# Fitting a nanobody to cellular retinoic acid-binding protein 1

An exposed β-strand offers backbone hydrogen bonds to a partner, but water already satisfies them, and the side chains nearby make demands of their own. The site considered here, on cellular retinoic acid-binding protein 1 from Acanthomorphata, spans strands, loops and part of a helix, with acidic, basic and nonpolar groups close together. A binder has to cover the nonpolar surface while giving polar groups something in return for the water they lose.

All structures and outcomes here are computed, so each change in binding is a prediction rather than a measurement.

Target sequence: MTYNGTWKIDRNDNYEKFMEKMGINMVKRKLASHDNLKIIIEQTGDKFHVKESSNFRSIEIDFTLGVTFDYSLADGTELTGAWTMEGDVLKGVFNRKDNGKTLTTTRTIQGDELIQSYNYEGVDAKRIFKRG

Starting nanobody (VHH): EVQLLESGGGLVQPGGSLRLSCAASGFTFSSSSMSWVRQAPGKGPEWVSGISSNGRNRYYARSVEGRFTISRDNSKNTLYLQMNSLRAEDTAVYYCAKGPYTYFGGKPTDRLHRGQGTLVTVSS

This is the structural model for those sequences.
């Protein structure tokens, strides 16, 4: 099983409620719900180079498992945290710099799908990608 | 007090290149995300690019993706924007800003921390 390759957004589950809990306004939530998100992952050992492309922005991301880094959400919310690998599950634990609250996320592969799950303040959501 | 001084603007032909610099002082540069924002005459500010404090995450507006490259040198407290394949619509005053100014706008406190700008004119 490999995370490497191109992943294209296929569907969301409860993502608008998750965004609402994160404080994202209705206009931004509707735009994000219709976004054409693509993720390209290049993993070598514990190092990842990830490119995320959406209708709003593109991001070049370099991270190492277990090493803290910063990430800015599209609305300007800044997170700090790290990705780790637990078995075959890529787990992310991030804190918002503005209020200290925790966003947890996971990435798993099931067949040809990458499942990205989120929890923030008790609200669970998923974004499901297909290999492209 | 946060001080940001942009430089490197000028007149360039379409397809040309410019490299903008931003000298920063009055805060811990290496602990802050930074952004480039531009403002064309008669228009509101438009987010262009952002970079994380350690430089490993680089963010681009769709309009500049593939043409602009943001970077930083934390040892020199300097932010850069390499602009290639310039187009007439890139004509604007370019501002360096502390914090994550984004497509949806920056946080209110982040909008108070930008320099006086450097003019980029792309014209035949």
């Amino acid at each position: 099983m490999t995370y490497n390759g191109t992943w294209k957004i296929d569907r969301n589950d409860n993502y608008e409620k998750f965004m609402e809990k994160m404080g994202i306004n209705m206009v931004k939530r509707k735009l994000a719900s219709h976004d054409n998100l693509k993720i390209i992952i290049e993993q070598t050992g514990d190092k990842f180079h990830v490119k995320e492309s959406s209708n709003f922005r593109s991001i070049e991301i370099d991270f190492t498992l277990g090493v803290t880094f910063d990430y800015s959400l599209a609305d300007g919310t800044e997170l700090t945290g790290a990705w780790t690998m637990e078995g075959d599950v890529l787990k992310g634990v991030f804190n918002r710099k503005d209020n200290g609250k925790t966003l947890t996320t996971t990435r798993t592969i099931q067949g040809d799908e990458l499942i990205q799950s989120y929890n923030y303040e008790g609200v669970d959501a998923k974004r499901i990608f297909k290999r492209g | 007090e946060v001080q940001l001084l942009e430089s490197g603007g000028g007149l360039v032909q379409p397809g040309g290149s410019l490299r903008l610099s931003c000298a920063a002082s009055g805060f811990t540069f290496s602990s802050s995300s930074m952004s480039w924002v531009r403002q064309a005459p008669g228009k509101g500010p438009e987010w262009v690019s952002g970079i994380s404090s350690n430089g490993r995450n680089r963010y681009y507006a769709r309009s500049v993706e593939g043409r602009f490259t943001i970077s930083r040198d934390n040892s020199k407290n300097t932010l850069y924007l390499q602009m290639n394949s310039l187009r007439a619509e890139d004509t604007a005053v370019y501002y360096c800003a502390k914090g994550p100014y984004t497509y949806f706008g920056g946080k209110p406190t982040d909008r108070l921390h930008r320099g006086q700008g450097t003019l980029v004119t792309v014209s035949s």

Numbering is sequential along each chain and follows no antibody scheme. Each design is made from the template, meaning the best design so far, which at first is the starting nanobody.

## CDR3 and the target helix

The design P100H/F104E, with both replacements in CDR3, is predicted to bind much more weakly than the template. Binder P100 rests against target G76 and E78, while F104 lies among target K28, F56 and A74. The histidine touches target S72 instead. The glutamate forms a salt bridge with K28 but leaves F56 and A74. Elsewhere, binder S33 loses its hydrogen bond to target E78, and binder E65 gains one to target S53. A new ion pair may be poor payment for lost nonpolar contact, though either replacement could be responsible.

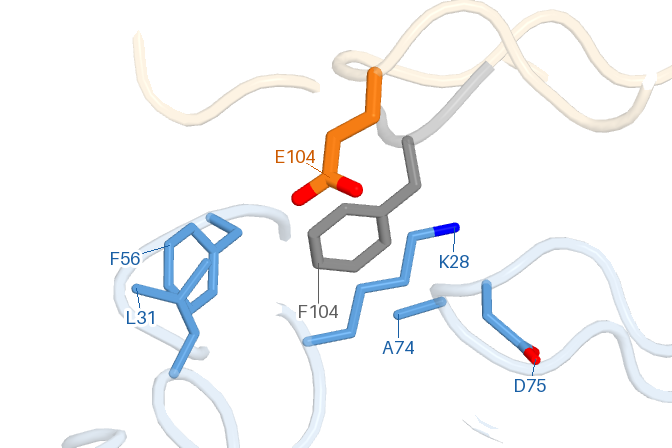
F104E beside target K28, F56 and A74, with the old side chain gray, the new one orange and target residues blue. The close-ups each come from a single predicted structure, whose polar contacts are dashed; only those that persist from model to model count as bonds in the text.

## CDR2 and the target strands

R56G/N57R/Y59N, all in CDR2, scores far below the template. Glycine keeps the backbone hydrogen bond between binder position 56 and target D62, losing only the packing there. Binder N57 touches target I61 and hydrogen-bonds to the backbone of D70. The arginine reaches target I59, Y71 and S72 instead, bonding to S72 but bringing its positive charge near the target's R57. Binder Y59 lies across target R57, I59 and S72 and bonds to the S72 backbone, whereas asparagine retains only I59. Repulsion and lost coverage are both plausible costs.

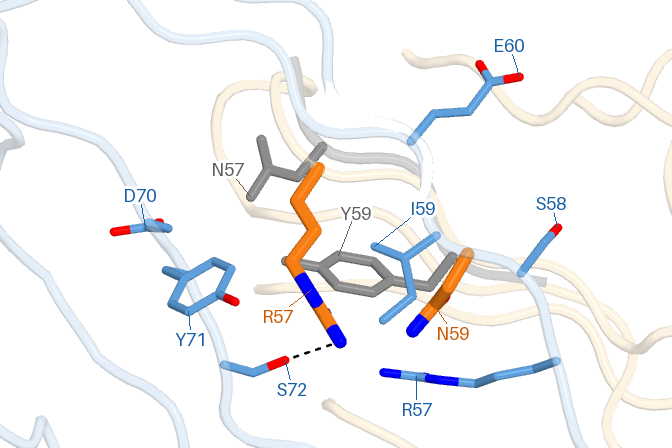
N57R and Y59N among target R57, I59, D70, Y71 and S72.

## Contacts across the three CDRs

Predicted binding is much weaker for S33R/Y59Q/F104E. In CDR1, arginine exchanges the serine's hydrogen bond to target E78 for a salt bridge and also bonds to target S72. Binder Q59 touches target I59 and bonds to target R57, but lacks the tyrosine's link to the S72 backbone. Binder E104 only grazes target D75, and binder P100 loses its contacts. The added polar interactions apparently cannot make up for the packing that disappears.

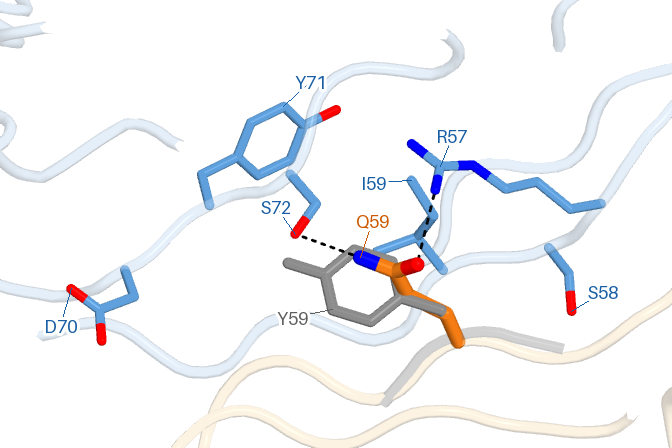
Y59Q with target R57, I59 and S72.

S53G/F104T scores below the template. Binder S53, in CDR2, hydrogen-bonds to target D70, and glycine has no hydroxyl with which to do so. Threonine at binder position 104 still touches target F56 and bonds to the backbone of A74, but no longer lies against K28. The missing hydroxyl, the smaller nonpolar surface or both could explain the decline.

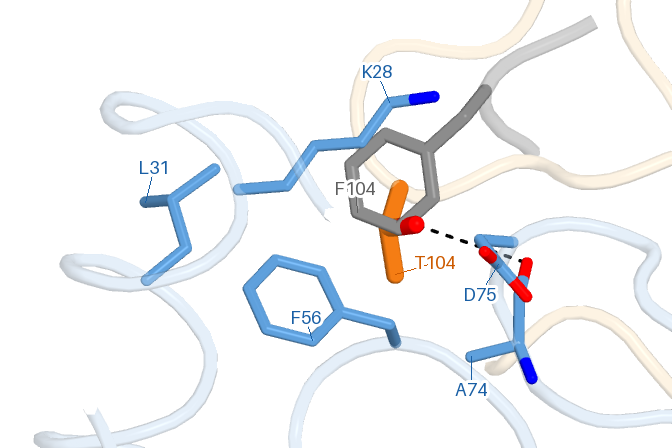
F104T near target K28, F56 and A74.

The design R58H/Y59F/F104L is predicted to bind far more weakly. It cannot be placed reliably on the target, so there are no new contacts to explain the result. In the template, binder R58 in CDR2 pairs its backbone with target E60 and forms a salt bridge with target D62. Histidine is shorter and mostly uncharged, phenylalanine lacks the tyrosine hydroxyl, and leucine replaces a ring with a branched chain. Their separate effects are unresolved.

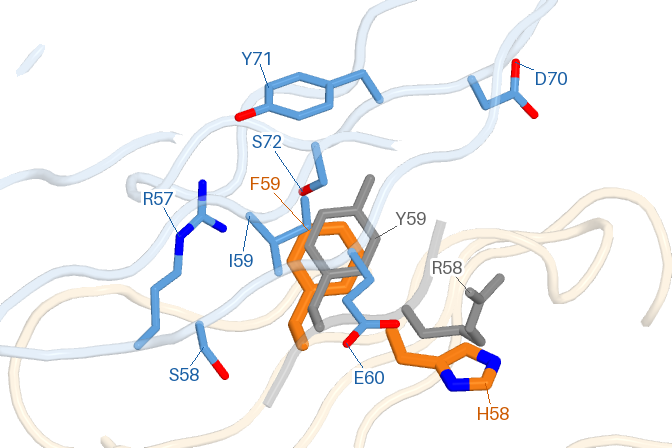
Y59F and R58H with target R57, I59, E60 and S72.

R56G/T102D/F104L is predicted to bind more tightly and becomes the template. Binder G56 preserves the backbone bond to target D62, which needs no side chain. In CDR3, T102 touches target A74 and bonds to its backbone, whereas D102 lies against target D75 and forms a salt bridge with K28. Binder L104 keeps the phenylalanine's partners, K28, F56 and A74, and adds contact with D75 and a backbone bond to A74.

No single replacement can take the credit. Still, comparison with F104E suggests a useful division of labour: position 102 answers the lysine's charge while position 104 covers the nonpolar surface beside it.

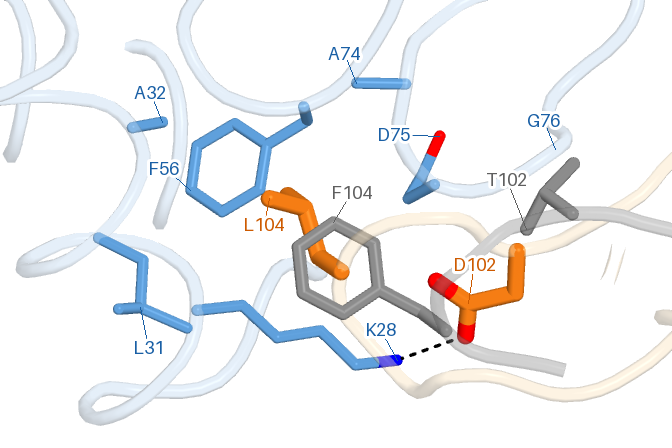
F104L and T102D among target K28, F56, A74 and D75.

## Binder position 59 and its CDR neighbours

Against this template, S33G/Y59F/L104K is predicted to bind much more weakly. Binder G33 gives up the hydrogen bond to target E78. Binder F59 covers the same residues as tyrosine but loses the bond to the target S72 backbone. Binder K104 finds no lasting partner, and D102 comes away from target K28 and D75. Lysine is probably ill suited to a nonpolar patch that already has a lysine beside it, although the lost hydrogen bonds may matter too.

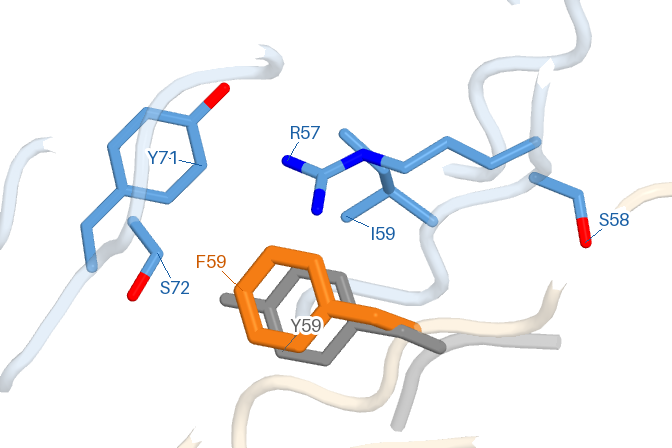
Y59F beside target R57, I59 and S72.

S33R/Y59W scores far below the template. Binder R33 again forms a salt bridge with target E78 and bonds to S72, while binder P100 loses contact with E78. Tryptophan at binder position 59 touches target I59 and S72 but gives up target R57 and the S72 backbone bond. A larger ring seems unable to reproduce the tyrosine's geometry, and the long arginine may disturb its neighbours.

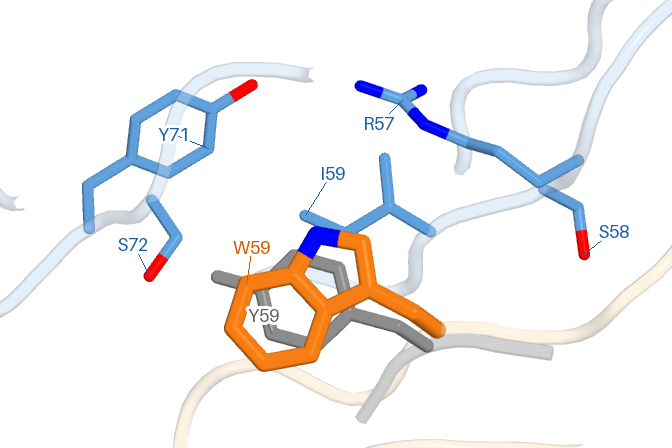
Y59W with target R57, I59 and S72.

For Y59F/Y103R, predicted binding is weaker. Binder F59 here touches only target I59. In the template, Y103 of CDR3 lies against target R57 and A74 and shares a backbone bond with A74. Arginine keeps both neighbours, adds I59 and bonds instead to the backbones of target S72 and L73. However, it also sets a positive charge near target R57, and binder P100 and D102 lose some packing. Extra hydrogen bonds need not outweigh such costs.

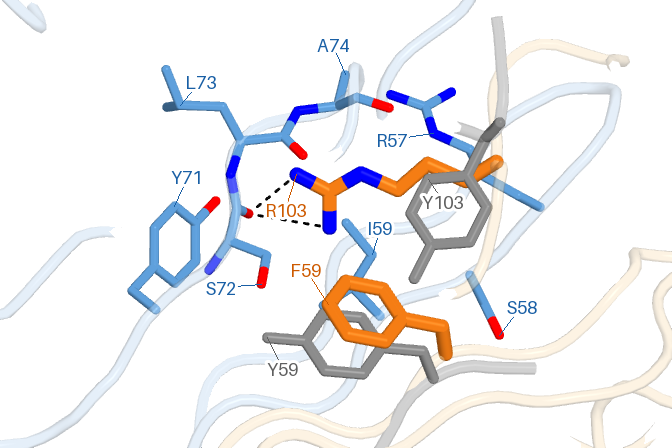
Y103R and Y59F among target R57, I59, S72, L73 and A74.

Y59H/Y103N/L104K is predicted to bind far more weakly than the template. Binder H59 retains only target I59, N103 makes no persistent contact, and K104 merely brushes target K28 and D75. As in the earlier design containing L104K, binder D102 loses its salt bridge to K28. Replacing this much nonpolar surface with polar groups appears to loosen CDR3 from the target.

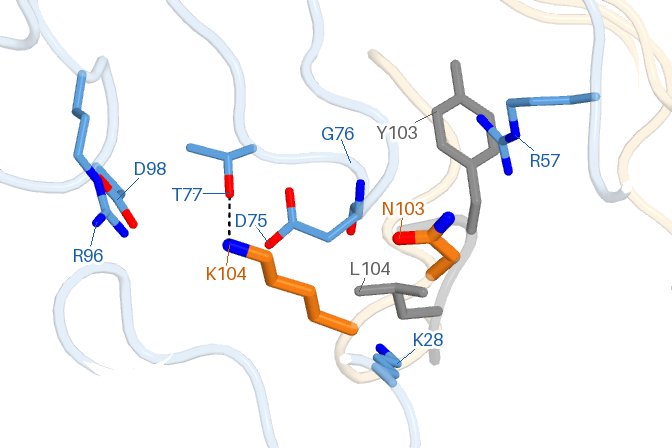
L104K and Y103N near target K28, R57 and D75, with the old binder superimposed on the new pose.

## CDR1 and the CDR3 backbone

S33T/Y103G scores about level with the template, which is retained. Threonine has a hydroxyl, like serine, and keeps the hydrogen bond to target E78. Glycine loses the tyrosine's packing against target R57 and A74 but preserves the backbone bond to A74. Unless the two replacements offset each other, binder position 103 seems to contribute mainly through its backbone.

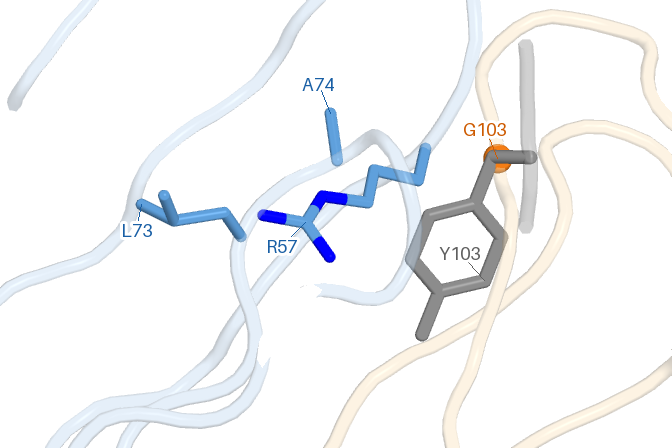
Y103G beside target R57, L73 and A74.

## The strand edge and the patch beside the helix

The design N57R/R58K/Y59E is predicted to bind more weakly. Binder R57 again leaves target I61 and D70 for I59, Y71 and S72, close to the like charge of target R57. Binder K58 keeps the backbone pairing with target E60 but loses the salt bridge to D62. Binder E59 touches target I59 and forms a salt bridge with target R57, yet loses S72.

Here, as in Y59F/Y103R, a new arginine bonds to the target S72 backbone. That may be why these designs decline less than the others lacking Y59.

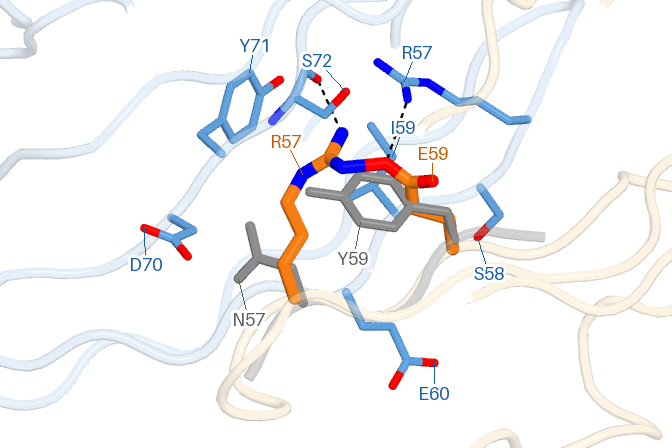
N57R and Y59E among target R57, I59, Y71 and S72.

N57T/L104M scores above the template, and both replacements are carried forward. Binder T57 keeps the hydrogen bond to the target D70 backbone while giving up contact with I61. Binder M104 retains all the leucine's interactions and also reaches A32 in the target helix. Methionine's longer, flexible, nonpolar chain plausibly fits this patch more fully, though the threonine may contribute as well.

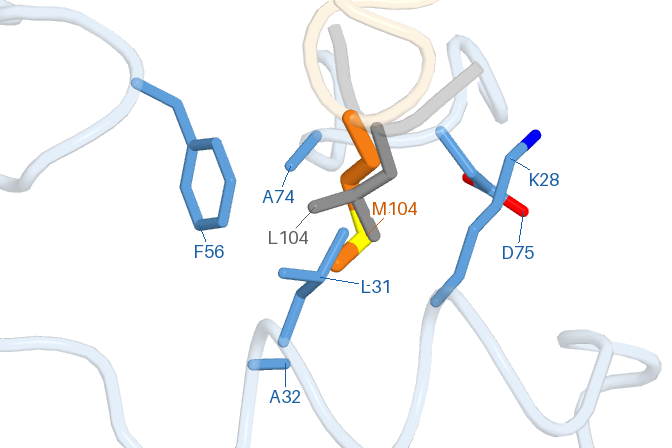
L104M with target K28, A32, F56, A74 and D75.

G56H/R58Y leaves predicted binding essentially unchanged and is not adopted. Binder H56 makes the same backbone bond to target D62 as glycine. In the current template, binder R58 forms salt bridges with both target E60 and D62. Tyrosine loses these but lies against E60 and keeps the backbone bond to it. This stretch appears to tolerate quite different side chains while its backbone stays paired.

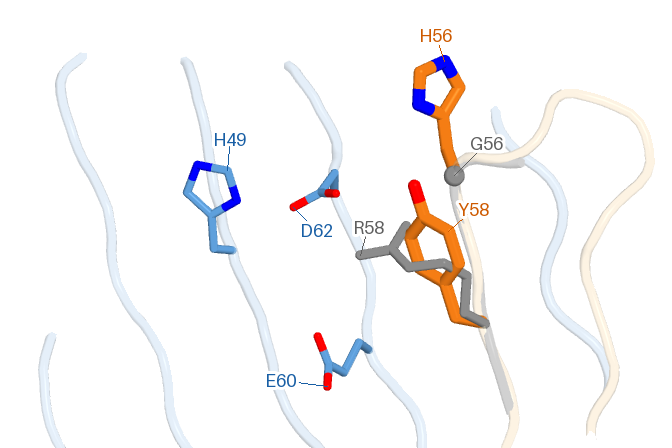
R58Y and G56H beside target H49, E60 and D62.

R58P/D102N scores far below the template. No dependable bound structure emerges, so any explanation rests on the old contacts. Proline lacks an amide hydrogen and restricts the backbone, which could break the pairing of binder position 58 with target E60, and it cannot form the arginine's salt bridges. Asparagine resembles aspartate in shape but lacks the charge that binder D102 presents to target K28.

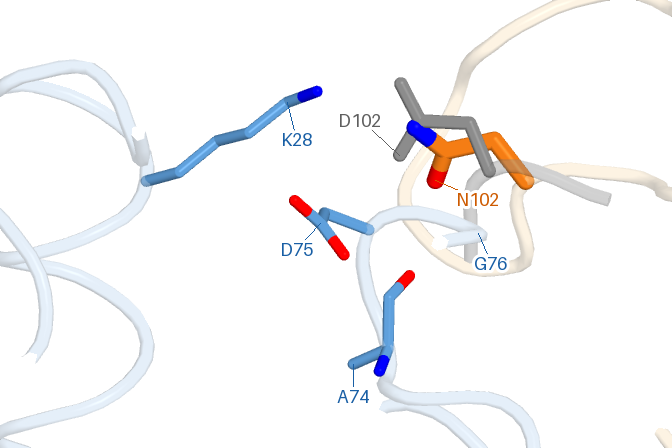
D102N near target K28 and D75, with the variant superimposed on the template's pose.

## The whole interface

The best design overall carries R56G/N57T/T102D/F104M relative to the starting nanobody, and it is predicted to bind much more tightly than that start. Its interface is modelled with confidence.

Final sequence: EVQLLESGGGLVQPGGSLRLSCAASGFTFSSSSMSWVRQAPGKGPEWVSGISSNGGTRYYARSVEGRFTISRDNSKNTLYLQMNSLRAEDTAVYYCAKGPYDYMGGKPTDRLHRGQGTLVTVSS

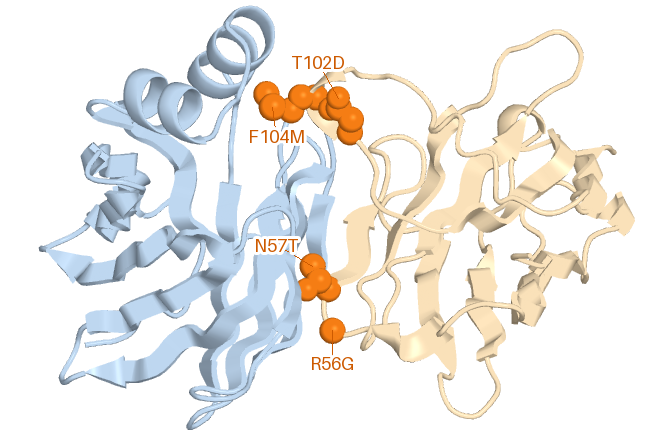
The final complex, with the target pale blue, the binder pale orange and side chains that differ from the start as orange spheres.

Along the target strands, the predictions favor continuous backbone pairing, with binder positions 56, 58 and 60 bonded to target D62, E60 and S58. Side chains at 56 and 58 have some freedom, although proline at 58 is best avoided. Small polar residues suit binder positions 33, 53 and 57, where they bond to target E78 and D70. The framework also takes part: binder W47 and R62 lie against target R57, and binder E65 pairs with target K51, though none of these is varied.

At binder position 59, the predictions favor tyrosine, which both covers target R57 and I59 and bonds to the S72 backbone. Every design that replaces it scores below its template, although each also carries other replacements.

In CDR3, they favor an acidic residue at 102 facing target K28, backbone bonds from 103 and 104 to target A74, and a flexible nonpolar side chain at 104 reaching target F56 and A32. Designs with a charge at 104, arginine at 33, or arginine at 57 or 103 near target R57 are all predicted to bind more weakly. On this surface, a new salt bridge appears worthwhile only when the surrounding packing and backbone hydrogen bonds are preserved.